# Design review: a nanobody against a TetR/AcrR family fatty acid regulator

Target, a bacterial TetR/AcrR family transcriptional regulator of fatty acid metabolism: MNERPLTEPREARRRAILDSAVRVFAENGFFAARIRDIAAGAGVAEGTIYLYFDGKDDLLLTAFREKVNEFVGSVSQVMEVGMAFQERLARFVRMQFESIEADPPLAIVLLLESRQSSKFYGGAVRPVLRLYAQAIDRLLAGGVEGGEVRADAEIPLVRGMLIGALEEIELEWLLSDRSRPLAPTADRFAATFCRGIAPAAQR

Starting nanobody: QVQLQESGGGLVQPGGSLRLSCAASGFALRRYLGRWYRQAPGEEREFVAFISGGGTETNYADSVKGRFTISRDNGKNTLYLQMNSLKPEDTAVYFCVALGGRGRTSWGQGTQVTVSS

This is the structural model for those sequences.
Amino acid sequence: MNERPLTEPREARRRAILDSAVRVFAENGFFAARIRDIAAGAGVAEGTIYLYFDGKDDLLLTAFREKVNEFVGSVSQVMEVGMAFQERLARFVRMQFESIEADPPLAIVLLLESRQSSKFYGGAVRPVLRLYAQAIDRLLAGGVEGGEVRADAEIPLVRGMLIGALEEIELEWLLSDRSRPLAPTADRFAATFCRGIAPAAQR
Amino acid sequence: QVQLQESGGGLVQPGGSLRLSCAASGFALRRYLGRWYRQAPGEEREFVAFISGGGTETNYADSVKGRFTISRDNGKNTLYLQMNSLKPEDTAVYFCVALGGRGRTSWGQGTQVTVSS
């Protein structure tokens, strides 16, 4: 059985279905999202959804993968030659926070509600999380090479600390009334975090 | 022990009103997003209403927009759903949900609302 690339009209329909799913998730929440509502929003019959996706868990995973790929690509495009590590970290964090601020309902789905999907957390999400982890590892490794992060830094441990801290800040913001902007905290976060992993030799 | 307890359900005639309450214990509700869902017999659970932690953002299913109002009183640690102009199709078990970070989601046991002449 050969799989062929999607044709242009078929890819356009796939995109329409995915875009509709994202909006239905954001508006109704993942738990109450229904395939019939996604189909209606995409202008297709309900059965047509299953020609492209294995249900709403697959739609959620696909949306998450696309957001992560978009973020990682965008981050790499704004990193300049000669940029100091603290500035690189601040831009990484700021861009992540800006993505959350751009669409809080979707962020709630992807960061809070996704934990209710057994397929999402049953292992299928690991390749996507690896892409994100690799972007962080590259950032940290660059800091080590440039002498701005201590040479004995355990990269997996520092990555875990970074991800955990960012997740908590983001969740606190999403769960609040969001009266204060999230993105400006990125600079303060980066300054504090960099101080914690800087070379300790002079002290 | 973290818990949500709904109250205020019951039997009401078409055109009537009910106010559902959802009292939280064991946690501070202000750190949670609030939602109401409903489930009619033989049907999938349906989104009804959403409210942000501070109460400044709300959203409703089209089927209840203009008739239902979600609110919260963080001082009383309680979510509310005011249901006006009730119709037979609003008959369902209504569930409140508090969505928190790191998998801290709490569900109420549900309260029956029956709209019948």
């Amino acid at each position: 059985m050969n799989e062929r690339p999607l044709t242009e009209p078929r890819e356009a329909r796939r995109r329409a279905i995915l875009d509709s799913a994202v909006r239905v998730f954001a508006e109704n929440g993942f738990f109450a999202a229904r395939i019939r509502d996604i189909a209606a929003g995409a202008g297709v019959a309900e059965g047509t959804i299953y020609l492209y996706f294995d249900g709403k868990d697959d739609l959620l995973l696909t949306a998450f993968r696309e957001k992560v790929n978009e973020f990682v690509g965008s981050v790499s495009q704004v990193m300049e030659v000669g940029m100091a590590f603290q500035e690189r970290l601040a831009r990484f964090v700021r861009m992540q926070f800006e993505s959350i601020e751009a669409d809080p309902p979707l962020a709630i789905v992807l960061l809070l509600e996704s934990r209710q999907s057994s397929k999402f957390y049953g292992g299928a999400v690991r390749p996507v999380l690896r892409l994100y982890a690799q972007a962080i590892d590259r950032l940290l490794a660059g800091g080590v090479e440039g002498g701005e992060v201590r040479a004995d830094a355990e990269i997996p441990l520092v990555r875990g600390m970074l991800i955990g801290a960012l997740e908590e800040i983001e969740l606190e913001w999403l769960l609040s009334d969001r009266s204060r902007p999230l993105a400006p905290t990125a600079d303060r976060f980066a300054a504090t975090f960099c101080r914690g992993i800087a070379p300790a030799a002079q002290r | 022990q973290v818990q949500l307890q709904e109250s205020g359900g019951g039997l009401v005639q078409p055109g009537g009103s009910l106010r559902l309450s959802c009292a939280a214990s064991g946690f501070a509700l202000r750190r949670y997003l609030g939602r109401w869902y409903r489930q009619a017999p033989g049907e999938e659970r349906e989104f009804v209403a959403f409210i942000s932690g501070g109460g400044t953002e709300t959203n409703y299913a089209d089927s209840v927009k203009g008739r239902f109002t979600i609110s919260r009183d963080n001082g009383k640690n309680t979510l509310y759903l005011q249901m006006n102009s009730l119709k037979p199709e609003d008959t369902a078990v209504y569930f409140c949900v508090a969505l928190g970070g790191r998998g801290r989601t709490s569900w109420g046991q549900g309260t029956q609302v029956t709209v019948s002449s």

The site was largely helical, with hydrophobic residues beside acidic ones. Binder R31, R35, R102 and E57 began in salt bridges with target E172, E113, E168 and R178, respectively. Binder L33 packed against target I108 and L175, while the framework covered target N28, F31 and A32.

Edits refer to the binder, numbered sequentially rather than by an antibody scheme. All structures and binding effects here are computed, and confirming them would take experiments.

## R31I and R35Y

This CDR1 mutant was expected to be a much weaker binder than the start. It removed the positive charges paired with target E172 and E113, and no reliable pose emerged. Either loss could have mattered.

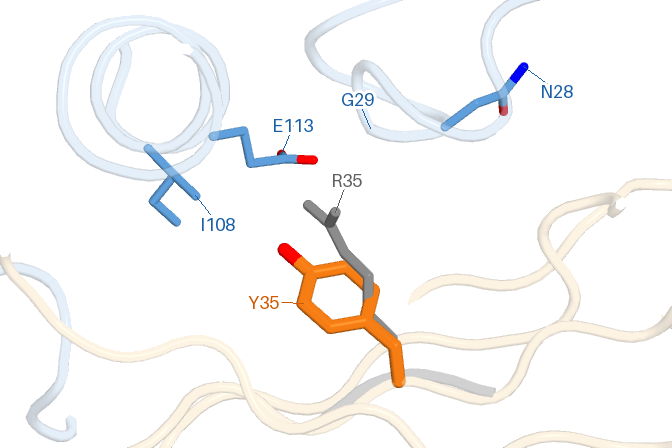
R35Y overlaid on the earlier pose near target N28, G29, I108 and E113, with the old side chain gray, the new orange and target residues blue. Throughout, dashed lines are the polar contacts of just the one model drawn; the text goes by what most predictions agree on, which may be fewer bonds.

## L33I, R102Q and G103A

These edits were expected to hurt. Isoleucine moved the branch point of the side chain facing target I108 and L175. In CDR3, glutamine could not keep the salt bridge to target E168, and alanine added a methyl near target R115. The pose was uncertain, leaving the cause open.

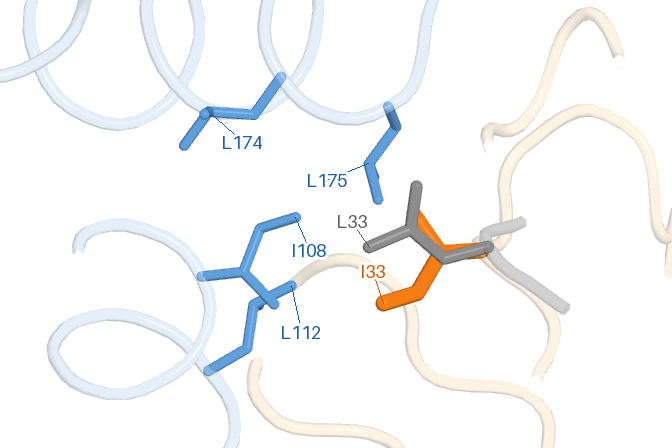
L33I beside target I108, L112, L174 and L175.

## R31P and R35N

By the score, this pair was far inferior. The bridges to target E172 and E113 were again removed, and proline may also have strained CDR1. No dependable pose was available to check that.

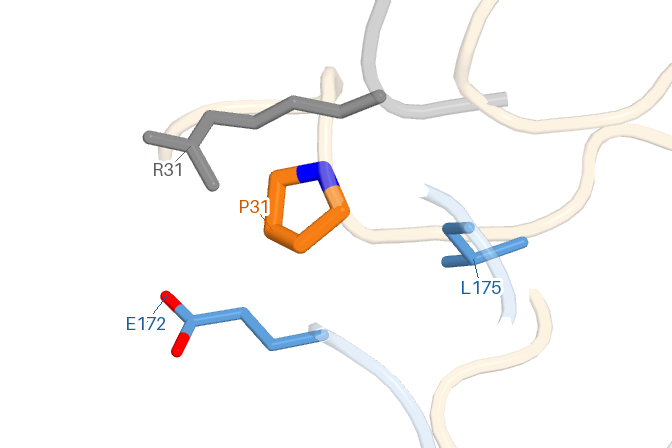
R31P beside target E172 and L175.

## R30F and L33W

A much weaker binder was expected from these aromatic edits. Binder R30 had only grazed target L175, whereas L33 packed against it and I108. Tryptophan may have been too large there, though the placement was unresolved.

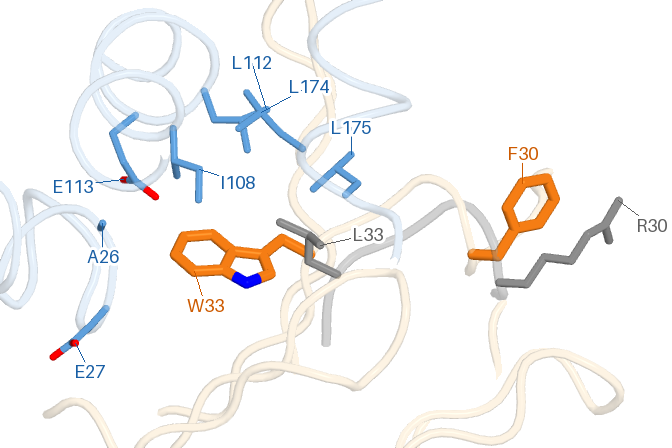
L33W and R30F with target residues including I108, L112 and L175.

## L33I, G54S and T56S

The mutant was inferior by the score and lacked a trustworthy pose. Its CDR2 edits altered light contacts with the target's S176–D177 loop. L33I had now appeared in two setbacks, suggesting that leucine's shape mattered without proving it.

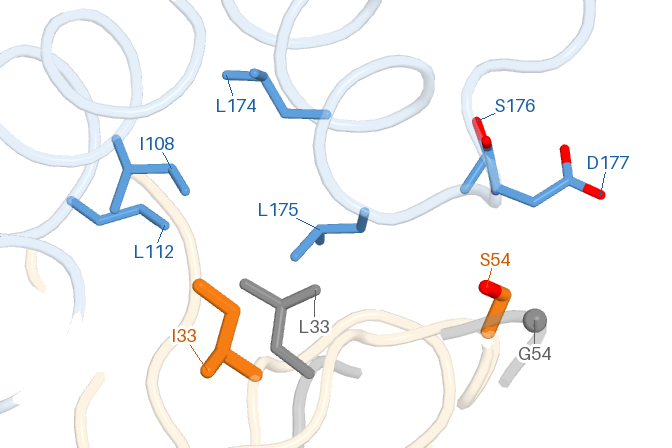
L33I and G54S near target I108, L175, S176 and D177.

## R31F and G101S

This combination was expected to hurt badly. Phenylalanine gave up the bridge to target E172, and serine put a hydroxyl where glycine had brushed target L112, L171 and L175. A polar group may suit that greasy patch poorly, but the pose was undetermined.

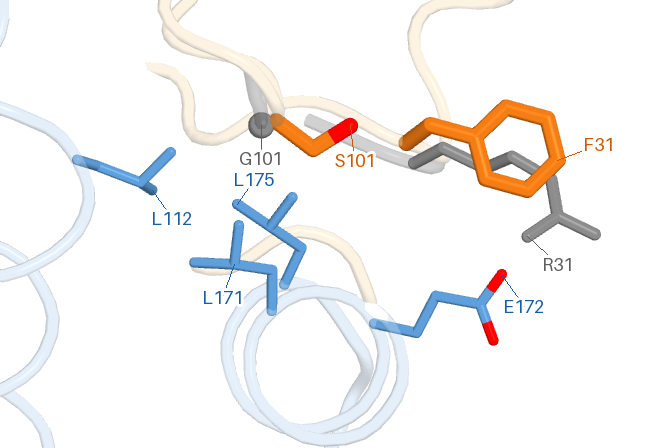
G101S and R31F near target L112, L171, E172 and L175.

## G34A and T105R

These edits were expected to help, and the mutant became the best design so far. Binder position 34 had no stable target contact before or after. In CDR3, T105 had hardly reached target Q116, whereas the longer arginine hydrogen-bonded to it and packed against it. That plausibly contributed, although neither edit was tested alone.

Binder R35 also gained a hydrogen bond to the target E27 backbone and packing on N28. Binder G54 formed a backbone hydrogen bond with target L175, while L33 lost its packing there.

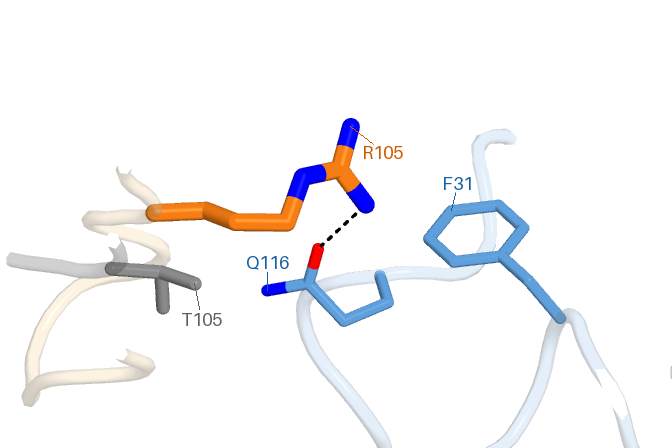
T105R beside target F31 and Q116.

## G101I and R105N

Against the new best design, this mutant was expected to be a far weaker binder. Asparagine probably lacked arginine's reach to target Q116, and isoleucine may have crowded target L112 and L171. No credible pose distinguished these explanations.

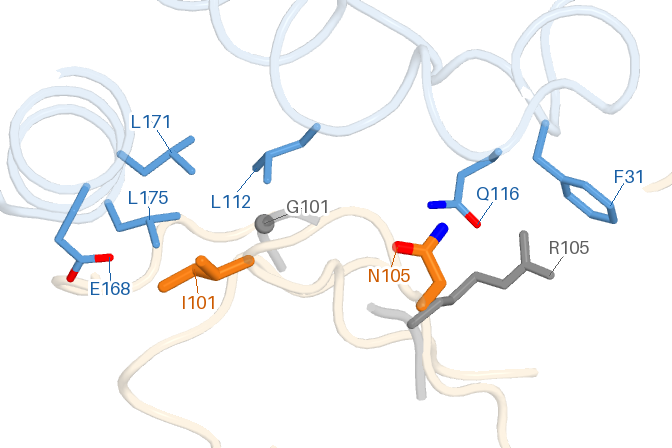
R105N and G101I near target L112, Q116 and L171.

## N59R and G100M

The score placed this pair far below the best design so far. Binder N59, in CDR2, had hydrogen-bonded to and packed against target E27, while G100 skimmed target L112. Despite arginine's complementary charge, no clear pose formed, perhaps because both replacements needed more room.

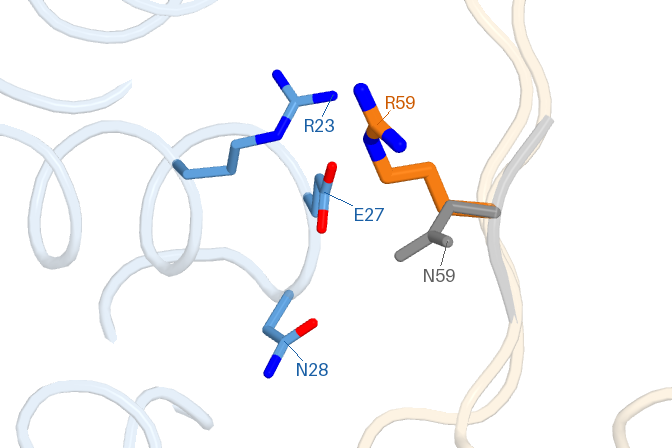
N59R overlaid on the earlier pose near target R23, E27 and N28.

## E57T and G103F

These edits were expected to hurt greatly. Threonine removed the charge paired with target R178, and phenylalanine added a ring where glycine had lain lightly against target R115 and Q116. With the pose uncertain, lost pairing and crowding were both plausible.

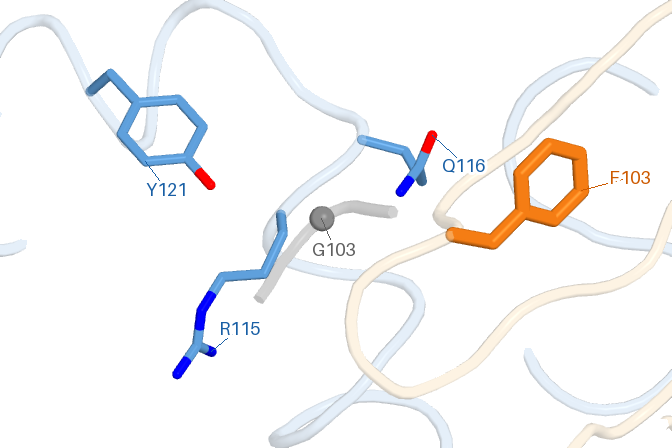
G103F overlaid on the earlier pose near target R115, Q116 and Y121.

## A28S and T56A

A stronger binder was expected here, and both edits were carried forward. Binder position 28 made no lasting target contact either way. Alanine gave up T56's packing on target D177, while binder G54 gained a backbone hydrogen bond with target S176. The smaller side chain may have let CDR2 settle against that loop.

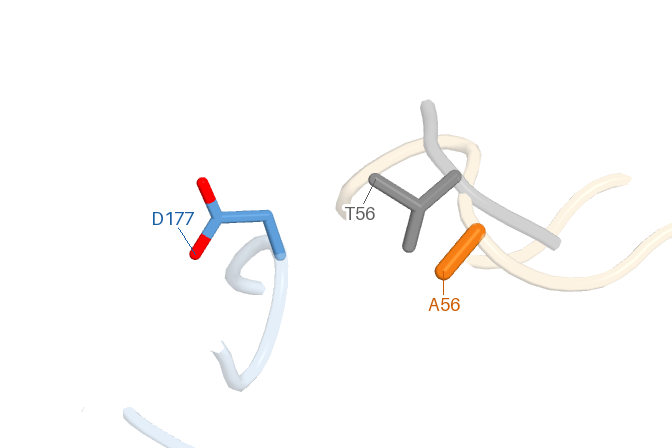
T56A beside target D177.

## R31G, L33I and A56S

This mutant was far inferior by the score. Glycine lost R31's salt bridges, by then to both target E168 and E172. Binder I33 kept target I108 but exchanged L112 for L175, and S56 hydrogen-bonded to target D177. The pose shifted, and binder R35 lost its hydrogen bonds to the target A26 and E27 backbone. The new contacts apparently did not compensate.

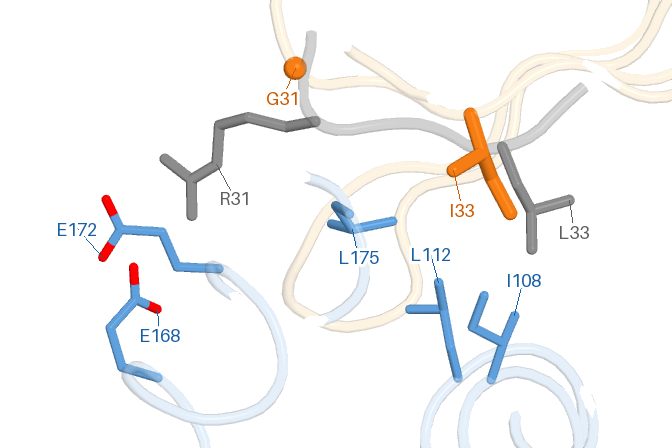
L33I and R31G near target I108, L112, E168, E172 and L175.

## R30G and G101P

The pair was expected to hurt severely and gave no convincing pose. Only light contacts were involved: binder R30 with target L175, and G101 with target L112 and L171. Proline may have blocked a CDR3 conformation open to glycine.

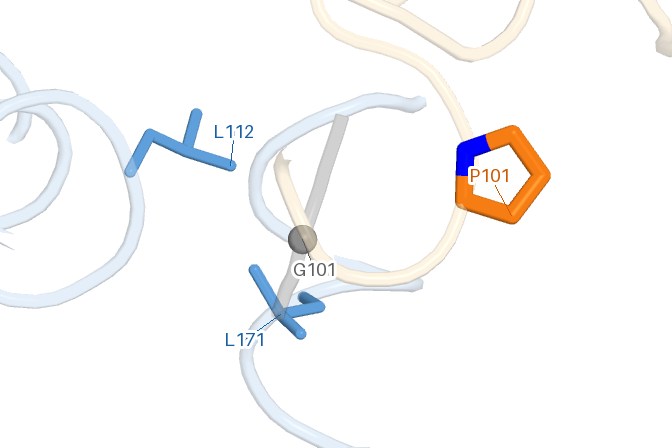
G101P overlaid on the earlier pose near target L112 and L171.

## Y32L and G103D

Much weaker binding was predicted for this mutant, whose placement was unclear. Binder Y32 had only brushed target L175, but G103's backbone hydrogen-bonded to target Q116. Aspartate may have disturbed that geometry, despite the positive target R115 nearby.

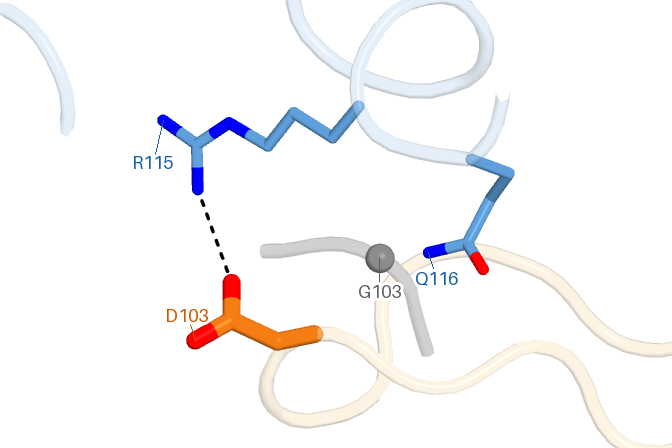
G103D beside target R115 and Q116.

## R30K, G54H and R102W

By the score, this mutant was greatly inferior. Lysine kept the faint contact with target L175. Tryptophan replaced R102's by-then marginal contacts with packing on target G164, E167 and E168, plus a hydrogen bond to E168. Histidine packed on target S176 and D177, but G54's backbone bonds to L175 and S176 disappeared, as did binder L33's packing on target I108. Those losses may have outweighed the gains.

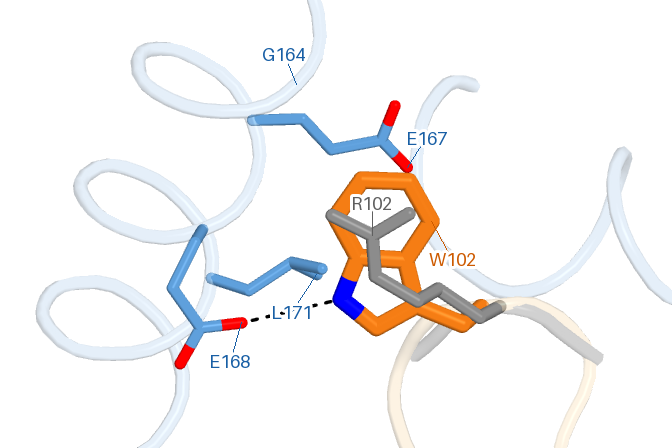
R102W beside target G164, E167, E168 and L171.

## S52D and G101V

These edits were expected to hurt considerably. Binder S52 had grazed target R178, yet aspartate made no stable contact. Valine packed on target L171, but binder R31 lost its bridge to target E168, and binder R104 displaced R105 at target Q116. Filling position 101 may have rearranged CDR3 unfavorably.

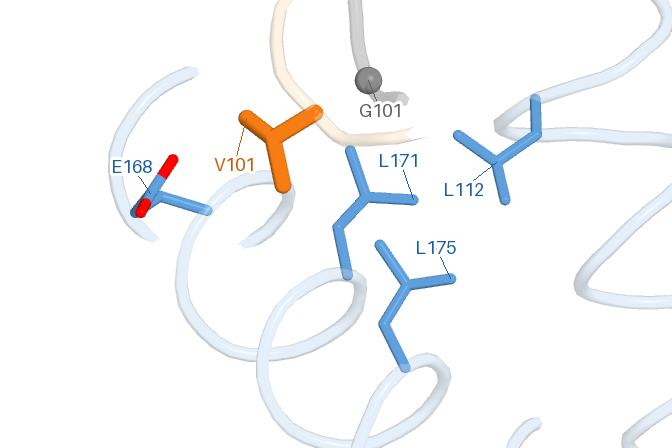
G101V beside target L112, E168, L171 and L175.

## Y32N and N59D

The expected result was a much weaker binder. Asparagine removed the ring near target L175, and aspartate put a negative charge at the contact with target E27. Repulsion was a reasonable inference, though no firm pose confirmed it.

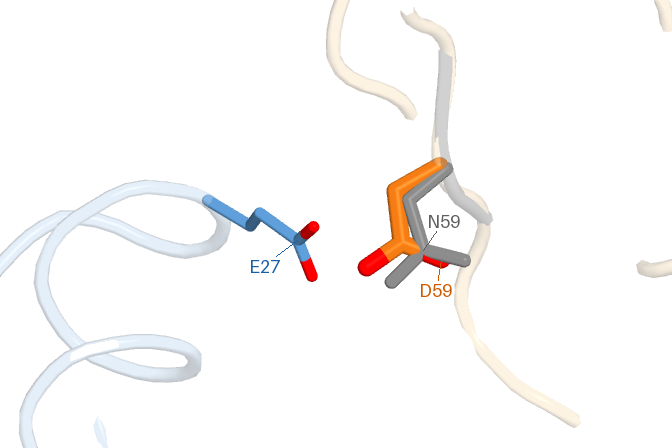
N59D overlaid on the earlier pose near target E27.

## R31W, S52L and R102H

This mutant was superior by the score and was kept. Tryptophan traded R31's salt bridges for packing on target E172. Leucine, where serine had scarcely touched target R178, packed against target I108, L174 and L175, and histidine packed on target E167.

Binder E44 gained salt bridges to target R34 and R36, while G54's backbone bonds were lost, so neither those bonds nor R31's charge was indispensable. Hydrophobic packing by L52 was an attractive explanation, but no edit was isolated.

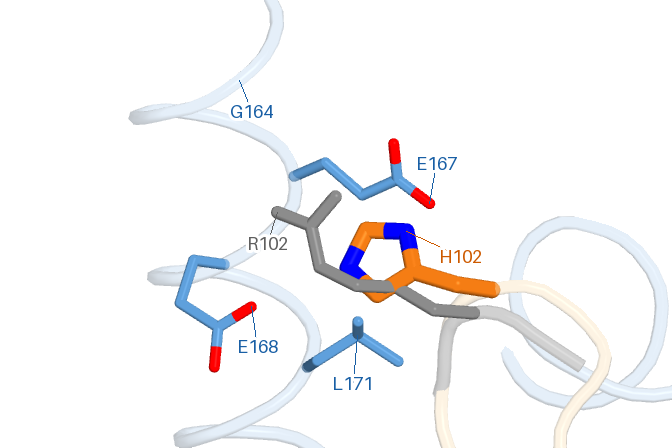
R102H beside target G164, E167, E168 and L171.

## The final design

The best design overall carried A28S, R31W, G34A, S52L, T56A, R102H and T105R. It was expected to be a far stronger binder than the start, and its interface was predicted with confidence.

Final nanobody: QVQLQESGGGLVQPGGSLRLSCAASGFSLRWYLARWYRQAPGEEREFVAFILGGGAETNYADSVKGRFTISRDNGKNTLYLQMNSLKPEDTAVYFCVALGGHGRRSWGQGTQVTVSS

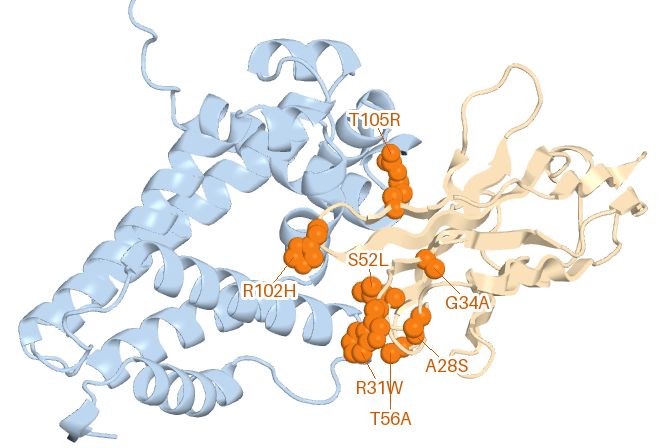
The final complex, with the target pale blue, the binder pale orange and side chains differing from the start as orange spheres.

## What this target wants

The predictions favored leucines at binder positions 33 and 52, covering target I108, L112, L174 and L175, with rings at 31 and 102 against target E172 and E167. Around these, they favored matched polar partners: binder R35 for target E113 and the A26–E27 backbone, E57 for target R178, E44 for target R34 and R36, and a long arginine at 105 for target Q116. Binder Y37, R45, F47, F50 and W107 covered the target surface from E27 to A32, with a neutral N59 against E27.

The predictions disfavored mutants that replaced binder L33, R35, E57 or N59, or added side chains at G100, G101 or G103. Because every mutant combined edits, these preferences remain tentative for individual positions. Extra contacts were a poor guide when they came at the expense of existing ones.